Biochemist: The target is a YcgL domain-containing protein from a gammaproteobacterium. The site combines beta strands and neighboring loops.

Target sequence: MMARDVAVYRSKRVADMYLYVDGSSDPMSLPADLLKRFGRPVETLRFKLTEDRSLARVETKQVLEAIANQGYYLQLPPVLGERSRGES

Starting minibinder, 90 residues: SKLLEIVKELLAFVEKNQGASSETLIGQIKKAKDRMAKAAKPNEMNFFGPFVDMYELSKSDLRAAKTKEEKAAVVALLIQNLRSMVRALQ

Here is the predicted structure of the unmutated complex.
Amino acid sequence: MMARDVAVYRSKRVADMYLYVDGSSDPMSLPADLLKRFGRPVETLRFKLTEDRSLARVETKQVLEAIANQGYYLQLPPVLGERSRGES
Amino acid sequence: SKLLEIVKELLAFVEKNQGASSETLIGQIKKAKDRMAKAAKPNEMNFFGPFVDMYELSKSDLRAAKTKEEKAAVVALLIQNLRSMVRALQ
């Protein structure tokens, strides 16, 4: 079972856009064209992520795979009407 | 902002009550989550997405902690995350 320390950063440039990276990573080392789009990352949250843990607006497996394959997962702003998984 | 006020109030509670029971801490985080959900404007709906994640993950970690040391580590991470969220909301 894959487990990873994850850090989440929000974009101040684009509302509701987030980056998920390995907790040991420096987000300023991500590709320049990504950082141009995202702006200066602002840390919001750190946690341990395993395949069996759910996230509110993204699929855990997709996050873990993206971090493993390219070093980051980019969460785009949600479409109109989408609801968070944690709302109840 | 109202969201920032809610997170600051929760942070202050947790910092002052680090020894509170896991269920007390979980309840306070849930109260803050519910307050944010009611206060969020349409353009702020995803501002509290990481907060919802923090709530669910903290709840799971607090309930799973078997030792005082494990619980203290979870509370320390909770405080770190709340401080990050305060900075992110400013």

Structural biologist: It meets that site mainly through its third and fourth helices. Every structure here, and every verdict on binding, is computed rather than measured.

Biochemist: What do Asp53Leu and Ala88Gln do?

Structural biologist: Binder Asp53, in helix 3, touches target Leu55 and hydrogen-bonds to the target's Ala56 backbone. Binder Ala88, in helix 4, bonds through its backbone to target Arg10. The modelled interaction gets much weaker. Leu53 shifts to target Tyr20 and Leu45, and Gln88 to target Val42 and Glu43. Losing either original bond could matter.

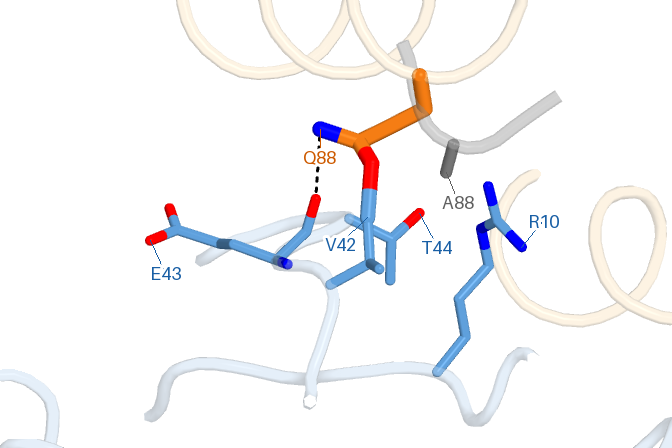
Ala88Gln near target Arg10, Val42 and Glu43, with the old side chain gray, the new orange and target residues blue. Each close-up shows one of several predicted models, with close polar atoms joined by dashes; only those that persist from model to model count as bonds in the text.

Biochemist: And Leu57Ile?

Structural biologist: Binder Leu57, in helix 3, rests against target Phe47 and Arg53, with a backbone hydrogen bond to the latter. Predicted binding holds steady. Isoleucine drops the bond but keeps both neighbors, suggesting hydrophobic packing matters more.

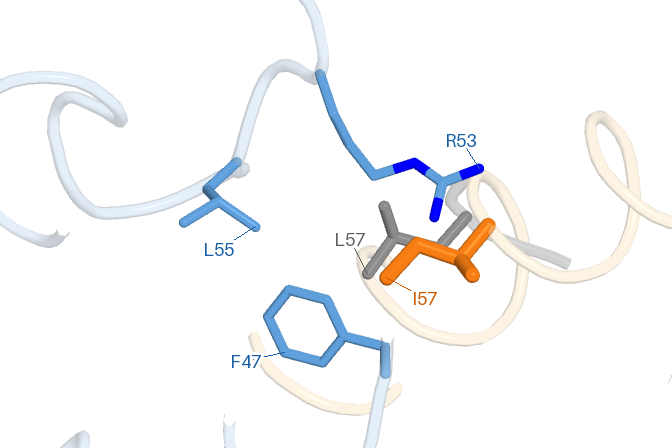
Leu57Ile with target Phe47, Arg53 and Leu55.

Biochemist: What about Glu56Ser with Met85Ile?

Structural biologist: Binder Glu56 has no lasting contact, while Met85, in helix 4, covers target Thr44 and Leu45. The modelled interaction weakens. Ile85 only grazes target Thr44, perhaps lacking methionine's reach.

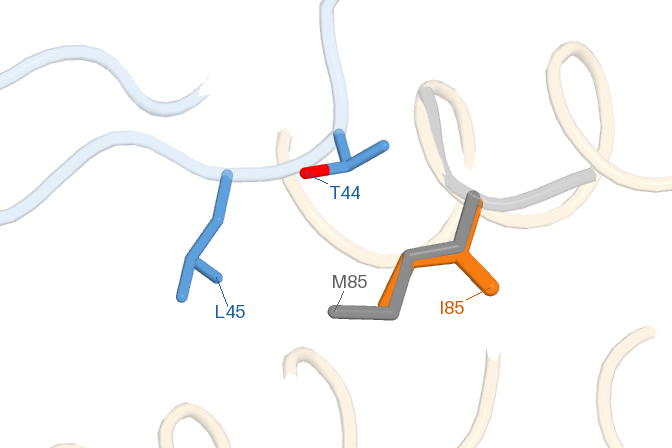
Met85Ile with target Thr44 and Leu45.

Biochemist: Phe48His and Met54Ile?

Structural biologist: Both sit in helix 3, where only Met54 has a steady partner, target Leu45. This pair is predicted to bind much more weakly. Ile54 still meets that leucine and His48 makes no stable contact, so the local contacts don't explain it.

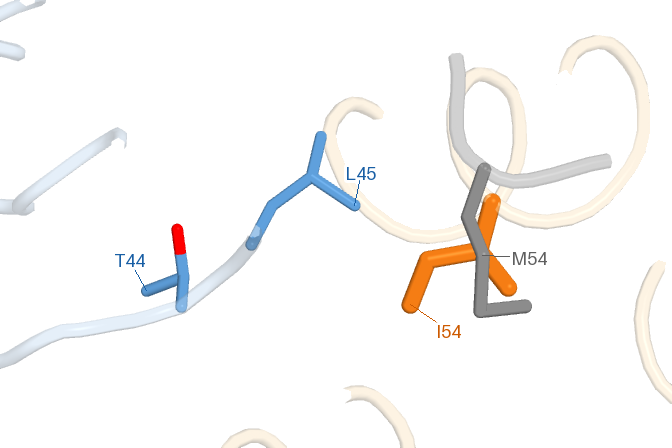
Met54Ile with target Thr44 and Leu45.

Biochemist: What happens with Asn81Asp?

Structural biologist: Binder Asn81, in helix 4, lies against target Leu45 and hydrogen-bonds to the target's Arg46 backbone. The modelled interaction becomes far weaker, with no reliable placement of the binder. Aspartate lacks the amide's hydrogen-bond donor and may put a charge beside a backbone carbonyl.

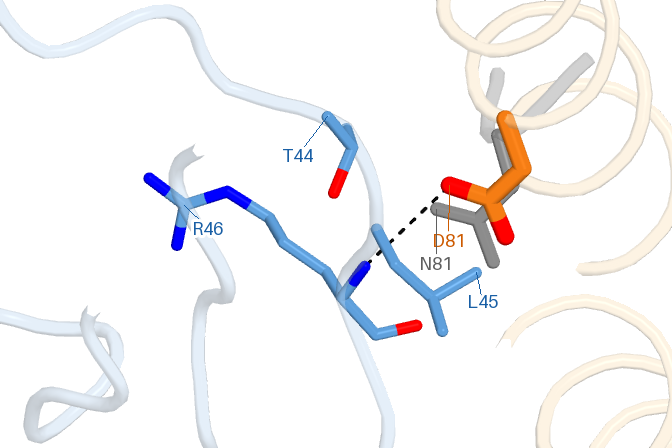
Asn81Asp with target Thr44, Leu45 and Arg46.

Biochemist: Leu57Lys plus Ser84Ala?

Structural biologist: Binder Leu57 contacts target Phe47 and Arg53, and Ser84, in helix 4, touches target Thr44. Predicted binding weakens sharply, and the docking is uncertain. Lysine may suit neither an aromatic nor a positive neighbor, though the alanine could contribute.

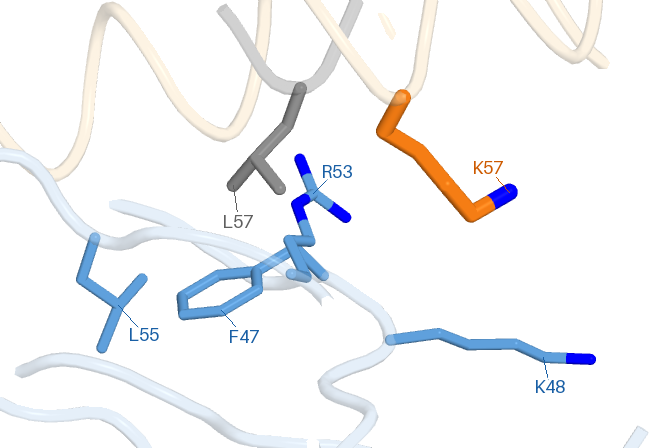
Leu57Lys with target Phe47, Lys48 and Arg53.

Biochemist: How about Phe47Trp and Ser84Thr?

Structural biologist: The binder's own Phe47, in helix 3, leans on target Arg10, and Ser84 on target Thr44. The result is a weaker modelled interaction. Trp47 adds target Thr44, Thr84 moves to target Glu43, and binder Ala88 loses its hydrogen bond. Extra bulk may displace neighboring contacts.

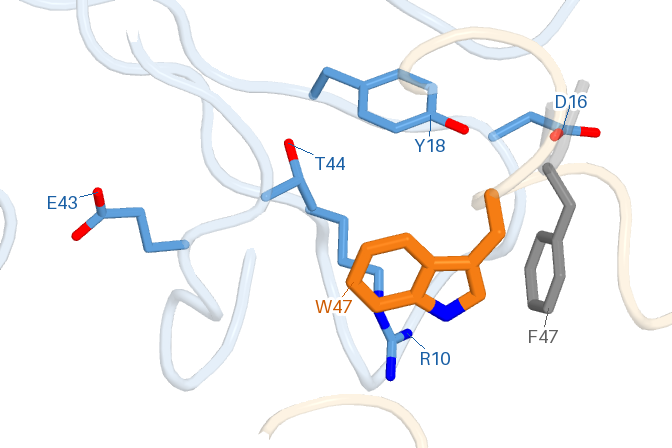
Binder Phe47Trp with target Arg10, Tyr18 and Thr44.

Biochemist: Glu56Ala alone?

Structural biologist: Binder Glu56, in helix 3, has no regular target partner. The modelled interaction is essentially unchanged, and alanine finds no partner either. This tolerance hints that Met85Ile caused the earlier loss, although serine was never tried alone.

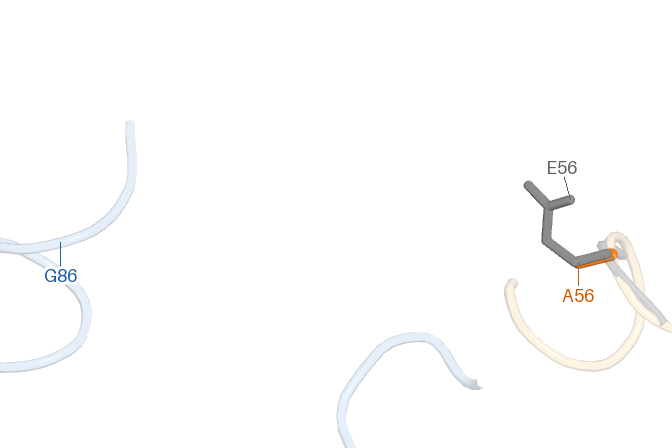
Glu56Ala with target Gly86.

Biochemist: And Leu77Glu?

Structural biologist: Binder Leu77, in helix 4, lies along target Arg46. Binding comes out weaker in the model. Glutamate merely brushes target Arg46, Phe47 and Lys48, so nearby positive charges apparently don't compensate for lost packing.

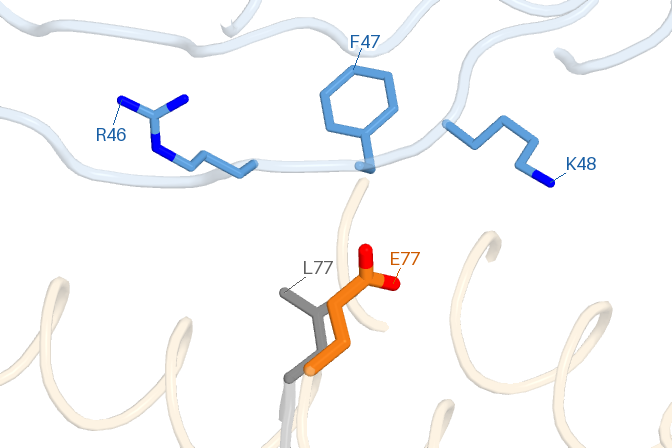
Leu77Glu with target Arg46, Phe47 and Lys48.

Biochemist: What about Glu44Gln with Met45Glu?

Structural biologist: Binder Glu44 is in a loop and Met45 begins helix 3. Neither touches the target consistently. The modelled interaction gets stronger, and this becomes the parent sequence, the first change carried forward. Glu45 now meets target Arg83, plausibly helped by opposite charges. Gln44 stays unengaged, but the two effects can't be separated.

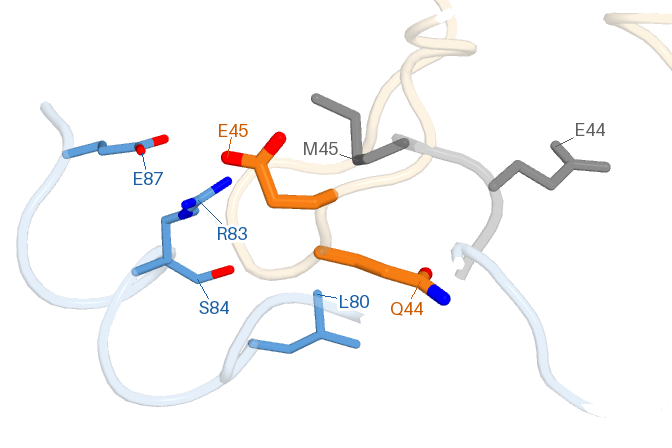
Met45Glu and Glu44Gln with target Leu80, Arg83, Ser84 and Glu87.

Biochemist: What does Met54Leu do to that parent sequence?

Structural biologist: Binder Met54 sits against target Leu45. Predicted binding stays level, and leucine keeps the contact. The earlier loss may therefore reflect His48, or isoleucine's branching close to the helix backbone.

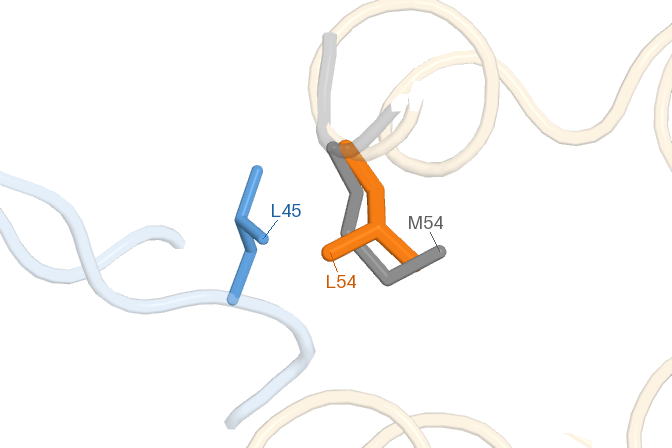
Met54Leu with target Leu45.

Biochemist: Asp53Ala and Leu89Gly?

Structural biologist: Binder Asp53 engages target Leu55 and Ala56, while Leu89, ending helix 4, has no steady partner. The modelled interaction is greatly weakened. Ala53 cannot make the side-chain hydrogen bond and scarcely reaches target Leu45. Glycine might also loosen the helix.

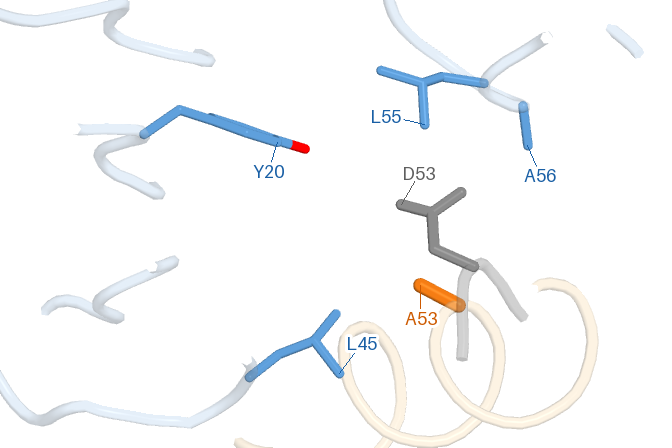
Asp53Ala with target Leu45, Leu55 and Ala56.

Biochemist: Asn81Lys together with Ala88Ser?

Structural biologist: Binder Asn81 bonds to the target's Arg46 backbone, and Ala88 now only skims target Arg10, Thr44 and their neighbors. Predicted binding gets weaker. Ser88 gains hydrogen bonds to both named neighbors, but Lys81 keeps only its packing on target Leu45. The lost asparagine bond may outweigh those gains.

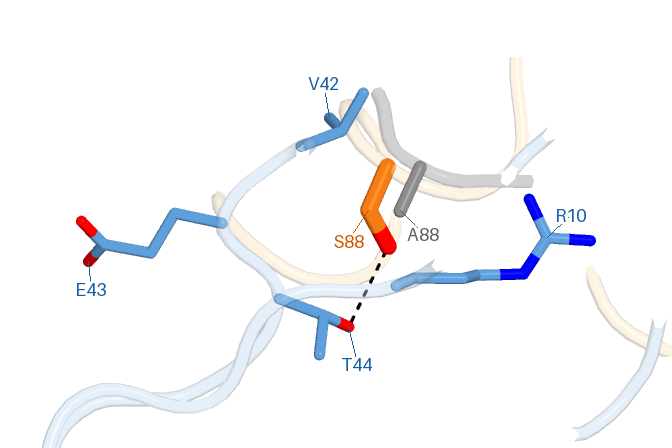
Ala88Ser with target Arg10, Glu43 and Thr44.

Biochemist: And Asn43Ser?

Structural biologist: Binder Asn43 is a loop residue with no persistent contact. The modelled interaction hardly moves, probably because serine also stays clear of the target.

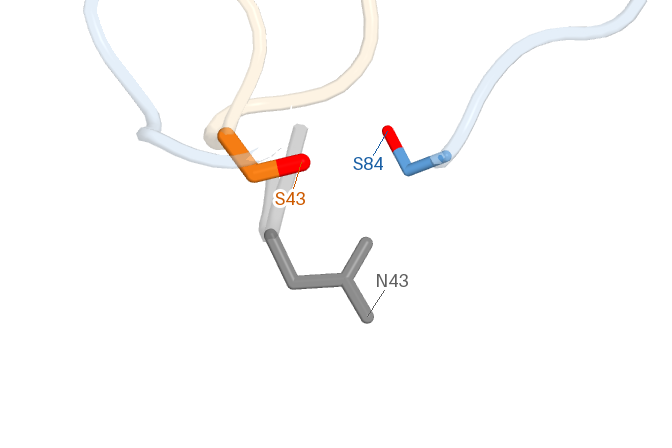
Asn43Ser with target Ser84.

Biochemist: What about Leu57Ile in this background?

Structural biologist: Binder Leu57 still packs against target Phe47 and Arg53 and bonds to the arginine. Again predicted binding is preserved. Isoleucine retains the packing without the bond, so either hydrophobic shape seems to serve.

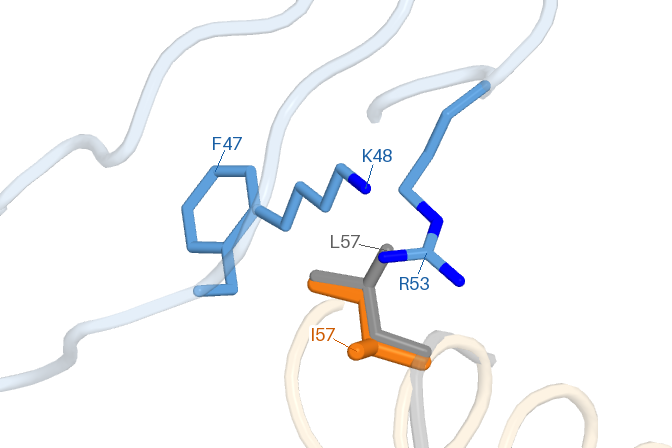
Leu57Ile with target Phe47, Lys48 and Arg53.

Biochemist: And Asn81Asp here?

Structural biologist: Binder Asn81 still contacts target Leu45 and the Arg46 backbone. Once more the modelled interaction is far weaker, with no dependable binding arrangement. Since lysine also missed the bond, a neutral donor of the right length appears important.

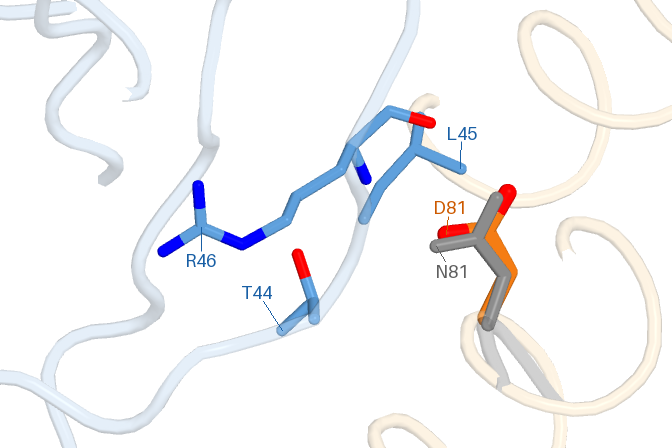
Asn81Asp laid onto the earlier design's pose, with target Thr44, Leu45 and Arg46.

Biochemist: Asp53His with Leu77Asn?

Structural biologist: Binder Asp53 bonds to the target's Ala56 backbone, and Leu77 now only brushes target Arg46. A much weaker interaction is predicted. Asn77 remains marginal, while His53 touches target Ala56 but bonds to target Tyr20 instead. Every Asp53 replacement loses the original bond, which implicates it, though each came with a second change.

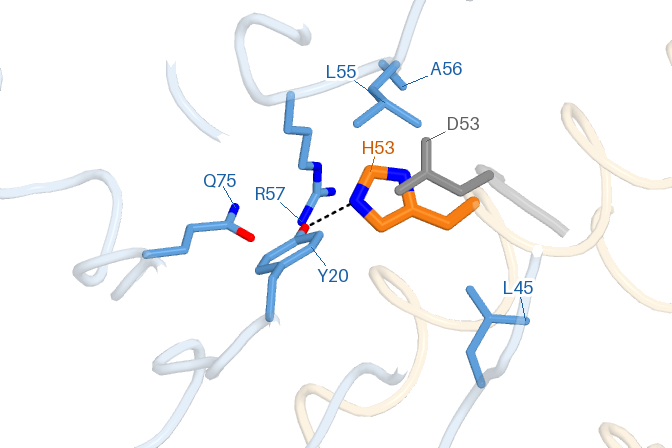
Asp53His with target Tyr20, Leu55 and Ala56.

Biochemist: What does Pro50Leu do?

Structural biologist: Binder Pro50, in helix 3, touches target Tyr18. The modelled interaction strengthens, and this step is carried forward. Leu50 spans target Val8, Tyr18 and Leu45, probably filling a hydrophobic patch, and removing proline may steady the helix. Binder Glu45 and Asn46 also gain hydrogen bonds to target Asp16.

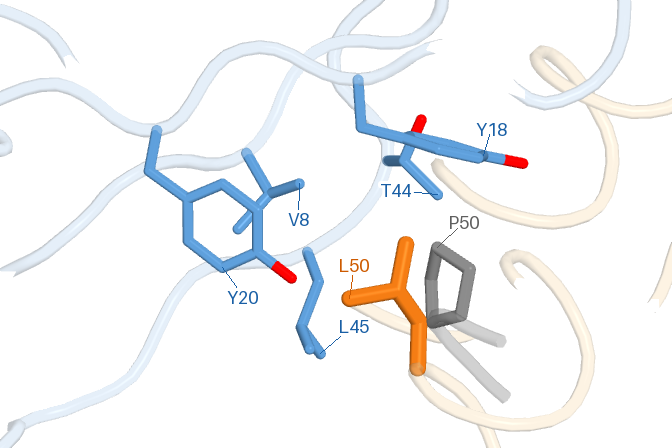
Pro50Leu with target Val8, Tyr18 and Leu45.

Biochemist: Which design is best overall?

Structural biologist: The one combining Glu44Gln, Met45Glu and Pro50Leu. Its modelled interaction is much stronger than the starting design's, and its interface is confidently predicted.

Final sequence: SKLLEIVKELLAFVEKNQGASSETLIGQIKKAKDRMAKAAKPNQENFFGLFVDMYELSKSDLRAAKTKEEKAAVVALLIQNLRSMVRALQ

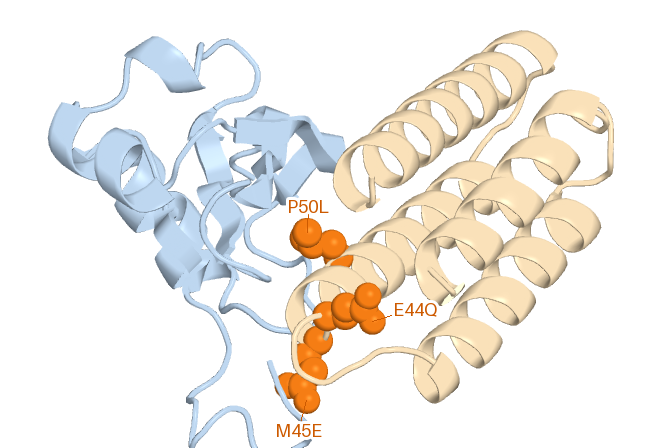
The final complex, target pale blue and binder pale orange, with side chains that differ from the start as orange spheres.

Biochemist: So what does this target want?

Structural biologist: The predictions favor hydrophobic cover around target Leu45: leucine at binder position 50, methionine or leucine at 54, and probably methionine at 85. Leucine or isoleucine at 57 suits target Phe47 and Arg53, and leucine beats glutamate at 77.

They also favor short polar side chains that bond to the target's backbone, namely binder Asn81 and, less certainly, Asp53. At the start of helix 3, the Gln44 and Glu45 pair is preferred. In the final model, binder Glu45 forms a salt bridge with target Arg57, and binder Asn46 hydrogen-bonds to target Asp16, Arg57, Gln75 and Leu76.

Binder positions 43 and 56 look tolerant. The predictions argue most clearly against aspartate at 81. On evidence from paired replacements, they also discourage replacing Asp53, placing lysine at 57 or 81, and adding bulk at 47, 84 or 88.